Substitutions in an antibody Fv against a Bacteroidota thioredoxin

The starting design is an antibody Fv that sits across helices and an adjoining loop of a thioredoxin from Bacteroidota. Its structures and binding outcomes are all computed from modelled interfaces, with nothing measured.

Target: MALELTDSNFKEEILDFEGISVVDFWAVWCGPCKMIGPIIQEIGEKYDQVKVGKLDVDNNPETAIEYGIRSIPTVLFLKNGEVVDRHVGTAPKTFFFEKVDSLLNS

Starting design: VH: EVKLLESGPGLVAPSESLSITCTISGFPFTEINVSWIRQPPGKGLEWLGVIFADGRKFFNSLFKSRLSITRDNSKSQVFLEMDSLQTDDTAMYYCAKLDENWVPDYWGQGTSVTVSS VL: EIVMTQSPKFMSTSIGDRVNITCKATQNVLALVTWYQQKPGQSPQALIFLASNRFTGVPARFTGSGSGTDFTLTINNVKSEDLADYFCLQAYDLPMTFGSGTKLEIK

A model of the two together, with the target as the first chain:
């Protein structure tokens, strides 16, 4: 459900996408990141029109550096390839769902 | 060290409104997210809502129709307003800092509110 | 809303004992659970976040475990200062909800 994003596919999958994207920046060593993945997957399941992806910052450092990812988990929200919000840390799923609803209605 | 201090009316008559002020020091107010939680006598804790540093708000749906949370950056204060109080709104009211993982990590001492005629 | 049911409601123990306090959620909350200690006359203090991580300054004798629906706070080598109420909190979905609480007394 959540697309595996890499330094090589990020432009095609996210930057060139017209619509709302939600991107989960994570790493294997990051315990709190394990809480975000399932919630991001639920977003993809609830919203057919929203593209969801995840990016391992250890394997894809170029994208992480480009977007200024200084701590994880970080969730980026993009509209038409432009970052419109971000959240560092965990949060209840309603926090993420309400953010997506807001972006879809703007 | 972050400090939060609640100040409220103590006693409120039924059907009246409640106003509690949370004053924050020891942390950049422009970066603090503040949550309100209450504890009725002899009962557990109830989460009421949160106001983020950027002004976004989230409420417990059970209270949303009667509840307002606002902030004043110039005074380093957050305000809880609650309308139409009844006796079961009697509780200790707390403000707490919400960390990046939605954990209330630093709590005020609380202010007691009694709703009685 | 997600209900967090704690057990036992009341526990009396001796200094040096090992204590387990459980919290059961009505649905999967992943590991988005926090444990609190509330000593008599005080506001709550956070002990454990994300089910198993101690906050800075929390003694190592406090440990948390579990995921999904079943969570445990363990107090090893109980001390007199551990006399308190203990609460879990889930942050998986709004409203965030606290557990019913466990009162720990020391014999």
């Amino acid at each position: 459900m959540a697309l595996e994003l890499t330094d090589s596919n990020f432009k095609e999958e996210i930057l060139d996408f017209e619509g709302i994207s939600v991107v989960d920046f994570w790493a294997v060593w990051c315990g709190p990141c394990k809480m975000i993945g399932p919630i991001i997957q639920e977003i993809g399941e609830k919203y057919d029109q929203v593209k969801v992806g995840k990016l391992d910052v250890d394997n894809n450092p170029e994208t992480a550096i480009e977007y200024g990812i200084r701590s994880i988990p970080t969730v980026l929200f993009l509209k038409n390839g432009e970052v419109v919000d971000r959240h560092v840390g965990t949060a209840p799923k309603t926090f993420f769902f309400e953010k997506v609803d807001s972006l879809l209605n703007s | 060290e972050v400090k939060l201090l609640e100040s409220g009316p103590g006693l409120v008559a039924p059907s009246e409104s409640l106003s509690i002020t949370c004053t924050i020091s020891g942390f950049p107010f422009t970066e603090i997210n503040v949550s309100w939680i209450r504890q009725p006598p002899g009962k557990g804790l109830e989460w009421l809502g949160v106001i983020f540093a950027d002004g976004r708000k989230f409420f417990n749906s059970l209270f949303k129709s009667r509840l307002s949370i606002t902030r004043d950056n110039s005074k380093s204060q957050v305000f809880l307003e609650m309308d139409s109080l009844q006796t079961d709104d009697t509780a200790m009211y707390y403000c707490a800092k919400l960390d990046e993982n939605w954990v209330p990590d630093y709590w005020g001492q609380g202010t007691s509110v009694t709703v009685s005629s | 809303e997600i209900v967090m049911t704690q057990s036992p409601k009341f526990m009396s123990t001796s200094i040096g004992d090992r204590v387990n306090i459980t919290c059961k959620a009505t649905q999967n909350v992943l590991a988005l659970v926090t444990w609190y200690q509330q000593k008599p006359g005080q506001s709550p203090q956070a002990l454990i976040f994300l089910a198993s991580n101690r906050f800075t300054g929390v003694p190592a004798r406090f440990t948390g475990s579990g995921s999904g629906t079943d969570f445990t706070l363990t107090i090893n080598n109980v001390k007199s200062e551990d006399l308190a109420d203990y609460f879990c909190l889930q942050a998986y979905d709004l409203p965030m909800t606290f557990g019913s609480g466990t009162k720990l007394e020391i014999k």

Numbering is sequential along each chain. Binder residues are marked heavy or light; the rest are the target's.

Heavy Phe52, Arg56, Phe58 and Trp102 gather around Phe95, and heavy Asn101 hydrogen-bonds to Thr90. Light Leu30, Ala31 and Leu32 cover Met35, while light Tyr92, Asp93 and Leu94 run along Pro92, Lys93 and Thr94. This design is the current lead until another outranks it.

With light p.Leu50Tyr and p.Asp93Tyr, the design ranks far worse. Light Leu50 in CDR-L2 rested on Pro32, and light Asp93 in CDR-L3 touched Lys93 and hydrogen-bonded to Thr94. The variant cannot be placed with confidence, so what either tyrosine does is unknown.

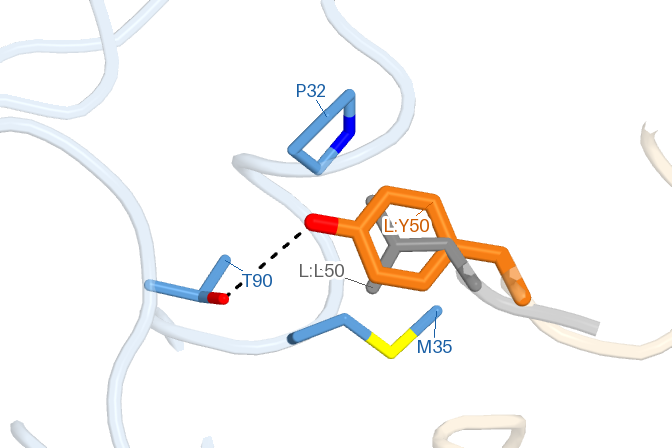
Light p.Leu50Tyr near Pro32, Met35 and Thr90, with the old side chain gray, the new one orange and the target blue. The close-ups each come from a single predicted structure, whose polar contacts are dashed; some don't hold up in repeat predictions, and the text doesn't count them.

Heavy p.Glu100Asp and p.Asn101Gln, in CDR-H3, give weaker predicted binding. Heavy Asp100 makes a backbone hydrogen bond with Thr90, where the glutamate only grazed the target, and heavy Gln101 keeps the asparagine's bonds and packs on Thr90. However, light Leu94 loses its backbone bond to Thr94, which may offset these gains.

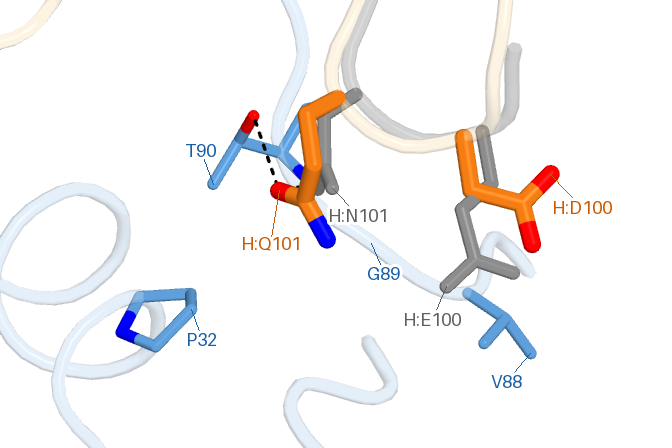
Heavy p.Glu100Asp and p.Asn101Gln beside Val88, Gly89 and Thr90.

Pairing heavy p.Arg56Lys with light p.Leu94Lys makes predicted affinity much lower. Heavy Arg56 in CDR-H2 formed a salt bridge with Asp85, though close to the like-charged Lys99, and light Leu94 lay against Pro92 and Thr94. No reliable pose emerges to show which lysine is responsible.

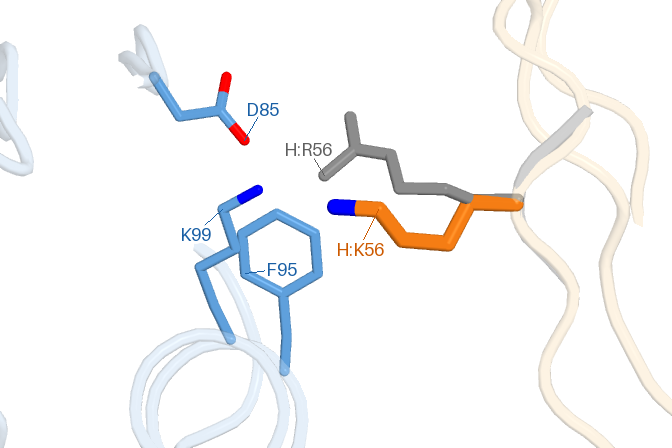
Heavy p.Arg56Lys laid onto the earlier design's pose, with Asp85, Phe95 and Lys99.

Heavy p.Phe52Leu ranks better and becomes the current lead. Both side chains pack on Phe95 from CDR-H2, so the contacts do not explain the gain. The smaller leucine may simply fit more easily among the surrounding rings.

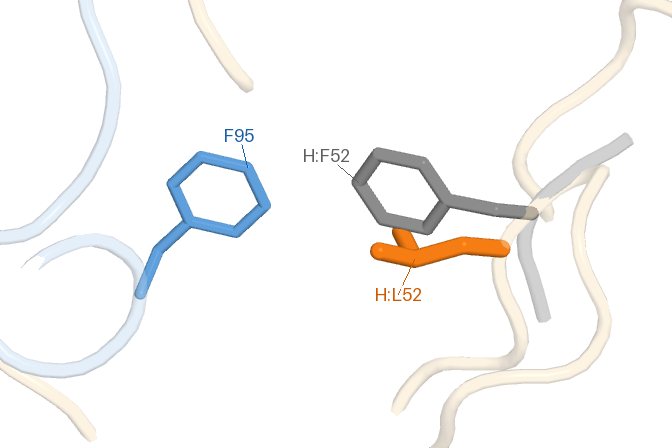
Heavy p.Phe52Leu against Phe95.

Predicted binding is much weaker with light p.Tyr92Leu. The tyrosine hydrogen-bonded to Glu42 and packed on Lys93. Leucine keeps the backbone bond with Lys93 and reaches Ile39, but gives up both of those side-chain interactions.

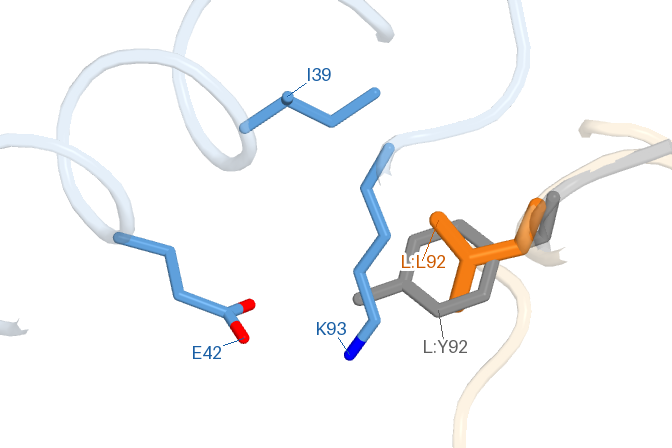
Light p.Tyr92Leu among Ile39, Glu42 and Lys93.

Light p.Tyr92Ile also ranks far lower. Isoleucine packs on both Ile39 and Lys93 and retains the backbone bond. The loss it shares with leucine is the bond to Glu42, suggesting that hydrophobic contact cannot stand in for the hydroxyl-bearing ring.

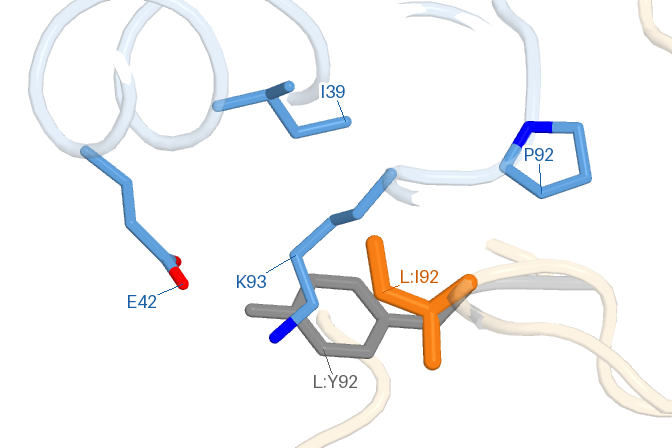
Light p.Tyr92Ile with Ile39, Glu42, Pro92 and Lys93.

Heavy p.Arg56Leu together with p.Glu100Arg gives higher predicted affinity, and both are carried forward. In the preceding lead, heavy Arg56 no longer bridged to Asp85 but still lay near Lys99. Leucine removes that like-charge pairing and only brushes the lysine, while heavy Arg100 gains packing on Val88. Either could account for the improvement.

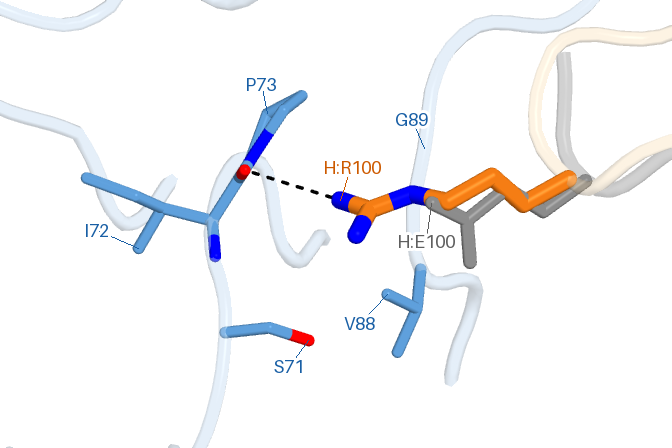
Heavy p.Glu100Arg near Ser71, Val88 and Gly89.

The design carrying heavy p.Arg100Asp and light p.Leu94Phe ranks worse. The aspartate trades Val88 packing for a backbone bond with Thr90. The phenylalanine reaches Phe95, and light Met96 meets Pro92, but the backbone bond to Thr94 and light Tyr92's bond to Glu42 both disappear. Those bonds may be worth more than the added packing.

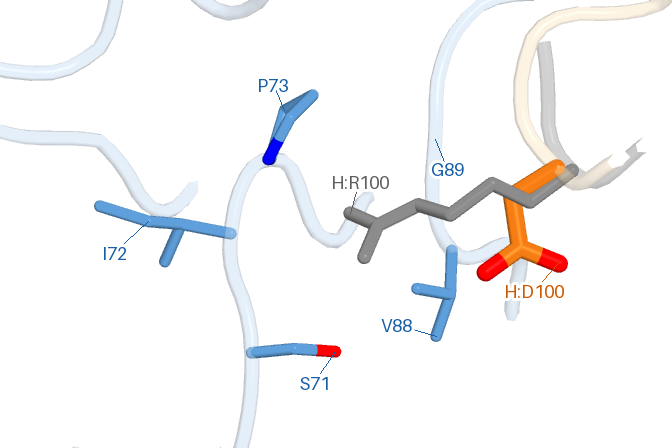
Heavy p.Arg100Asp near Ser71, Val88 and Gly89.

Light p.Ala31Thr, in CDR-L1, leaves predicted binding far weaker. Threonine touches Met35 just as alanine did, so the contacts offer no explanation. A branched, polar side chain may be awkward so close to the methionine.

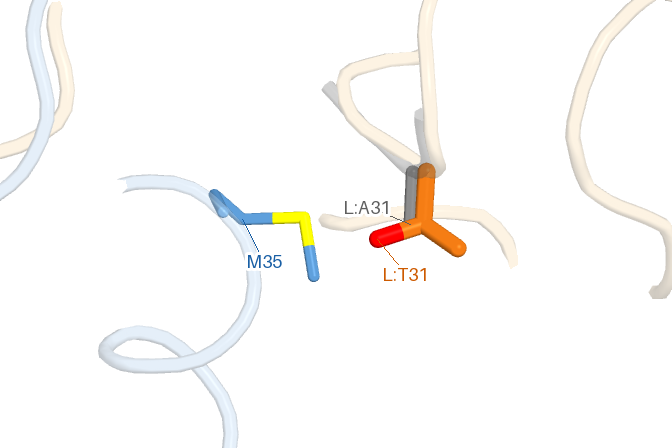
Light p.Ala31Thr against Met35.

With light p.Leu32Arg, predicted affinity is lower. Leucine packed on Met35 and Thr90; arginine keeps Met35, adds Ala91 and hydrogen-bonds to Thr90, while light Leu50 also reaches Met35. Despite these additions, placing a charge on this largely nonpolar patch is probably costly.

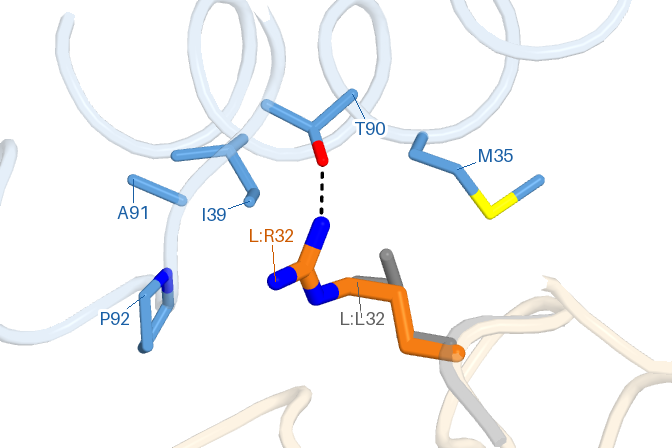
Light p.Leu32Arg with Met35, Thr90 and Ala91.

Light p.Ala31Trp ranks much worse. The indole lies on Lys34 instead of Met35. Light Leu30 leaves Pro38, light Asp93 leaves Lys93, light Leu94 loses its bond to Thr94, and heavy Asp54 approaches the like-charged Asp85. Taken with the threonine result, this suggests little room for anything beyond alanine.

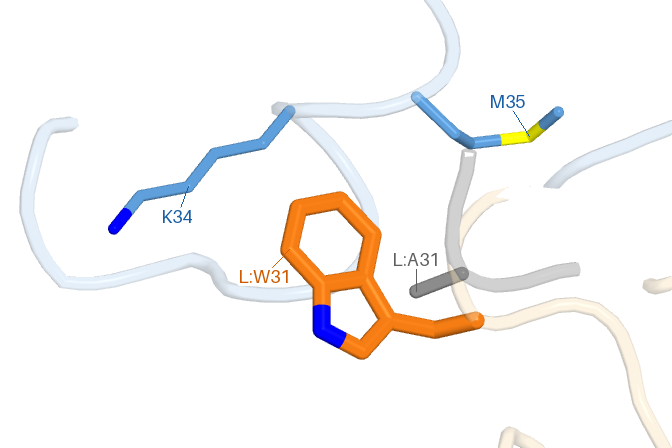
Light p.Ala31Trp beside Lys34 and Met35.

Heavy p.Arg100Lys ranks about the same, and the current lead keeps arginine. Lysine only skims the stretch from His87 to Thr90, so the arginine's packing on Val88 seems to contribute little.

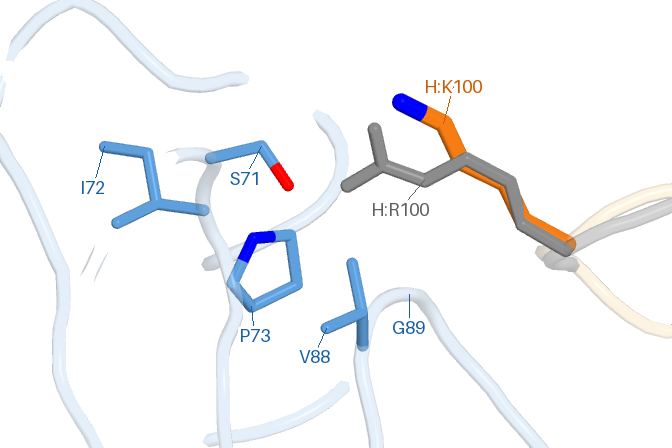
Heavy p.Arg100Lys near Ser71, Val88 and Gly89.

Combining light p.Leu30Gly and p.Leu94Ala gives much lower predicted affinity. Glycine loses Pro38 and scarcely reaches Met35, while alanine keeps only packing on Thr94. Light Ala31 slips off Met35, and light Tyr92 moves onto it, abandoning Glu42 and its packing on Lys93. Trimming both leucines seems to let the interface shift.

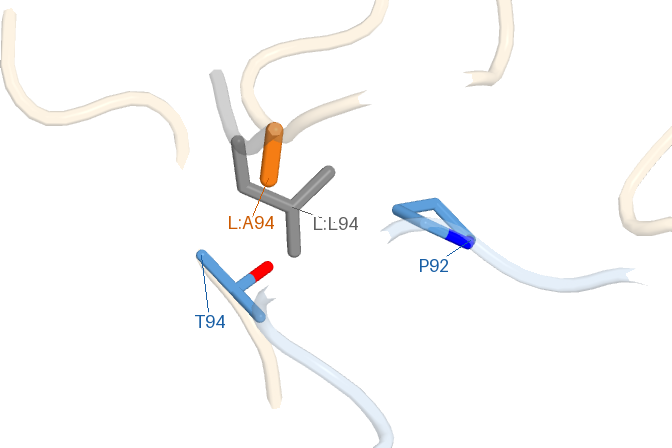
Light p.Leu94Ala beside Pro92 and Thr94.

Light p.Leu30Trp with p.Leu50Arg ranks far lower. Tryptophan still covers Met35 and Pro38, and arginine still meets Pro32. Elsewhere, light Ala31 loses Met35, heavy Asn101 loses its packing and a backbone bond at Thr90, and heavy Asp54 nears Asp85. A new backbone bond from heavy Arg100 to His87 does not make up for this. The added bulk may displace the Fv, though neither substitution is isolated.

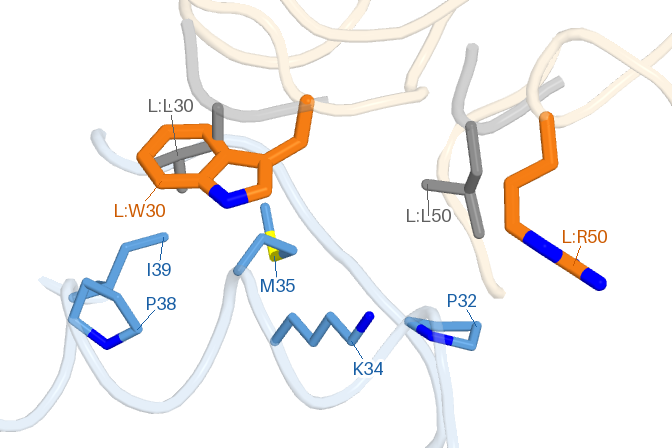
Light p.Leu30Trp and p.Leu50Arg with Pro32, Met35 and Pro38.

Predicted binding is stronger with light p.Asp93Glu, which joins the current lead. Aspartate touched Lys93 and hydrogen-bonded to Thr94; glutamate instead forms a salt bridge with Lys93. The extra methylene probably gives the carboxylate the reach it needs.

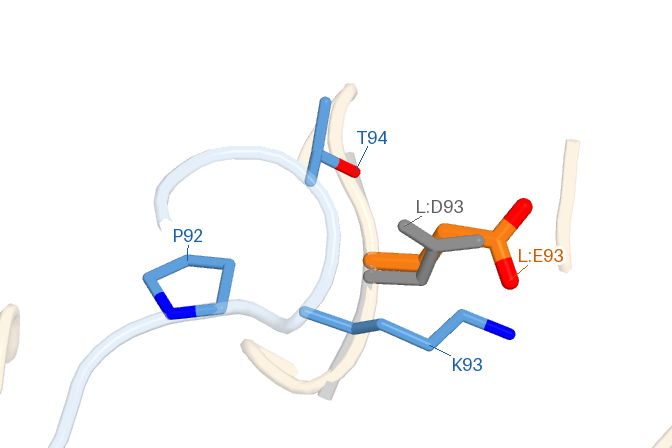
Light p.Asp93Glu with Pro92, Lys93 and Thr94.

Light p.Leu94Ala on its own ranks lower. Alanine keeps both the packing and the backbone bond at Thr94, and heavy Phe58 now touches that threonine too. Contact with Pro92 is lost, which suggests that the leucine's value lies in covering the proline.

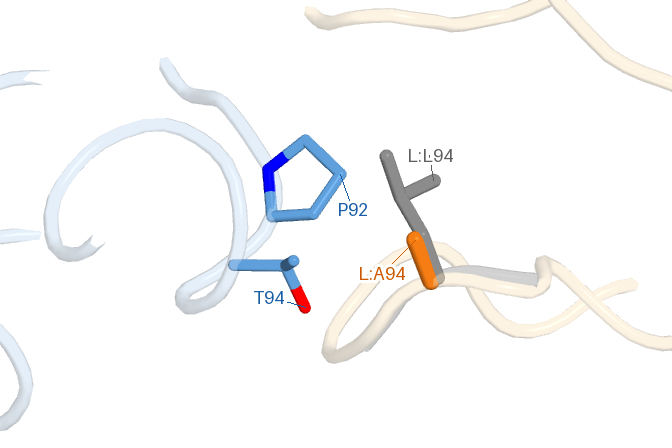
Light p.Leu94Ala with Pro92 and Thr94.

Heavy p.Arg100Glu leaves predicted affinity essentially unchanged, so arginine stays. The glutamate gives up Val88 packing and makes only glancing contact. Since reversing the charge matters so little, the earlier paired gain probably came from heavy p.Arg56Leu.

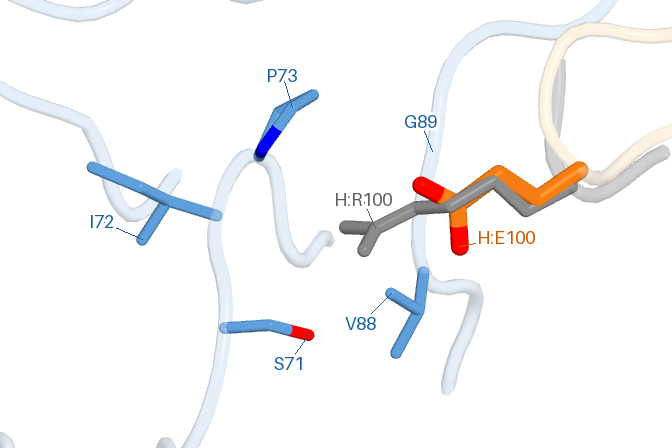
Heavy p.Arg100Glu near Ser71, Val88 and Gly89.

The best design overall carries heavy p.Phe52Leu, p.Arg56Leu and p.Glu100Arg with light p.Asp93Glu. It ranks far better than the start, and its interface is modelled with confidence.

Final design: VH: EVKLLESGPGLVAPSESLSITCTISGFPFTEINVSWIRQPPGKGLEWLGVILADGLKFFNSLFKSRLSITRDNSKSQVFLEMDSLQTDDTAMYYCAKLDRNWVPDYWGQGTSVTVSS VL: EIVMTQSPKFMSTSIGDRVNITCKATQNVLALVTWYQQKPGQSPQALIFLASNRFTGVPARFTGSGSGTDFTLTINNVKSEDLADYFCLQAYELPMTFGSGTKLEIK

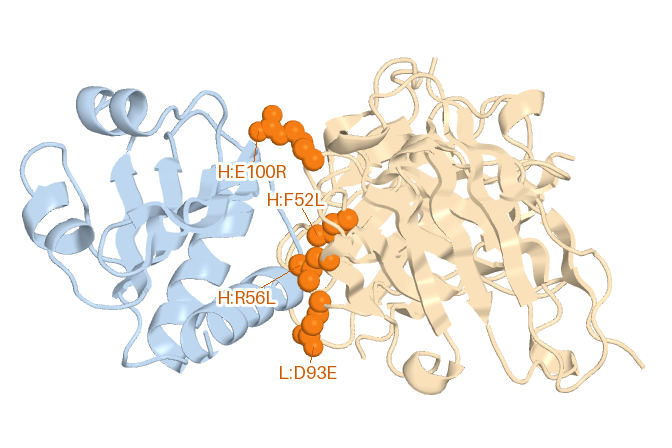
The final complex, with the target pale blue, the binder pale orange and the side chains that differ from the start as orange spheres.

The predictions favor closely fitted nonpolar side chains over the target's hydrophobic patches. Around Met35 and Pro38, that means light Leu30 and Leu32, with a small alanine at light 31. Pro92 and Phe95 are covered by light Leu94, heavy Leu52 and heavy Trp102, with heavy Phe58 alongside, although the last two were never varied. The favored polar partners are light Tyr92 for Glu42 and light Glu93 for Lys93, while heavy Asn101 holds Thr90 by hydrogen bonds. Heavy 100 accepts arginine, lysine or glutamate about equally.

The same predictions argue against enlarging light 31, putting arginine at light 32, making light 92 aliphatic or shortening light 94, and probably against a positive charge at heavy 56 near Lys99. Added contacts tend not to help when the existing bonds to Glu42 or Thr94 are the price.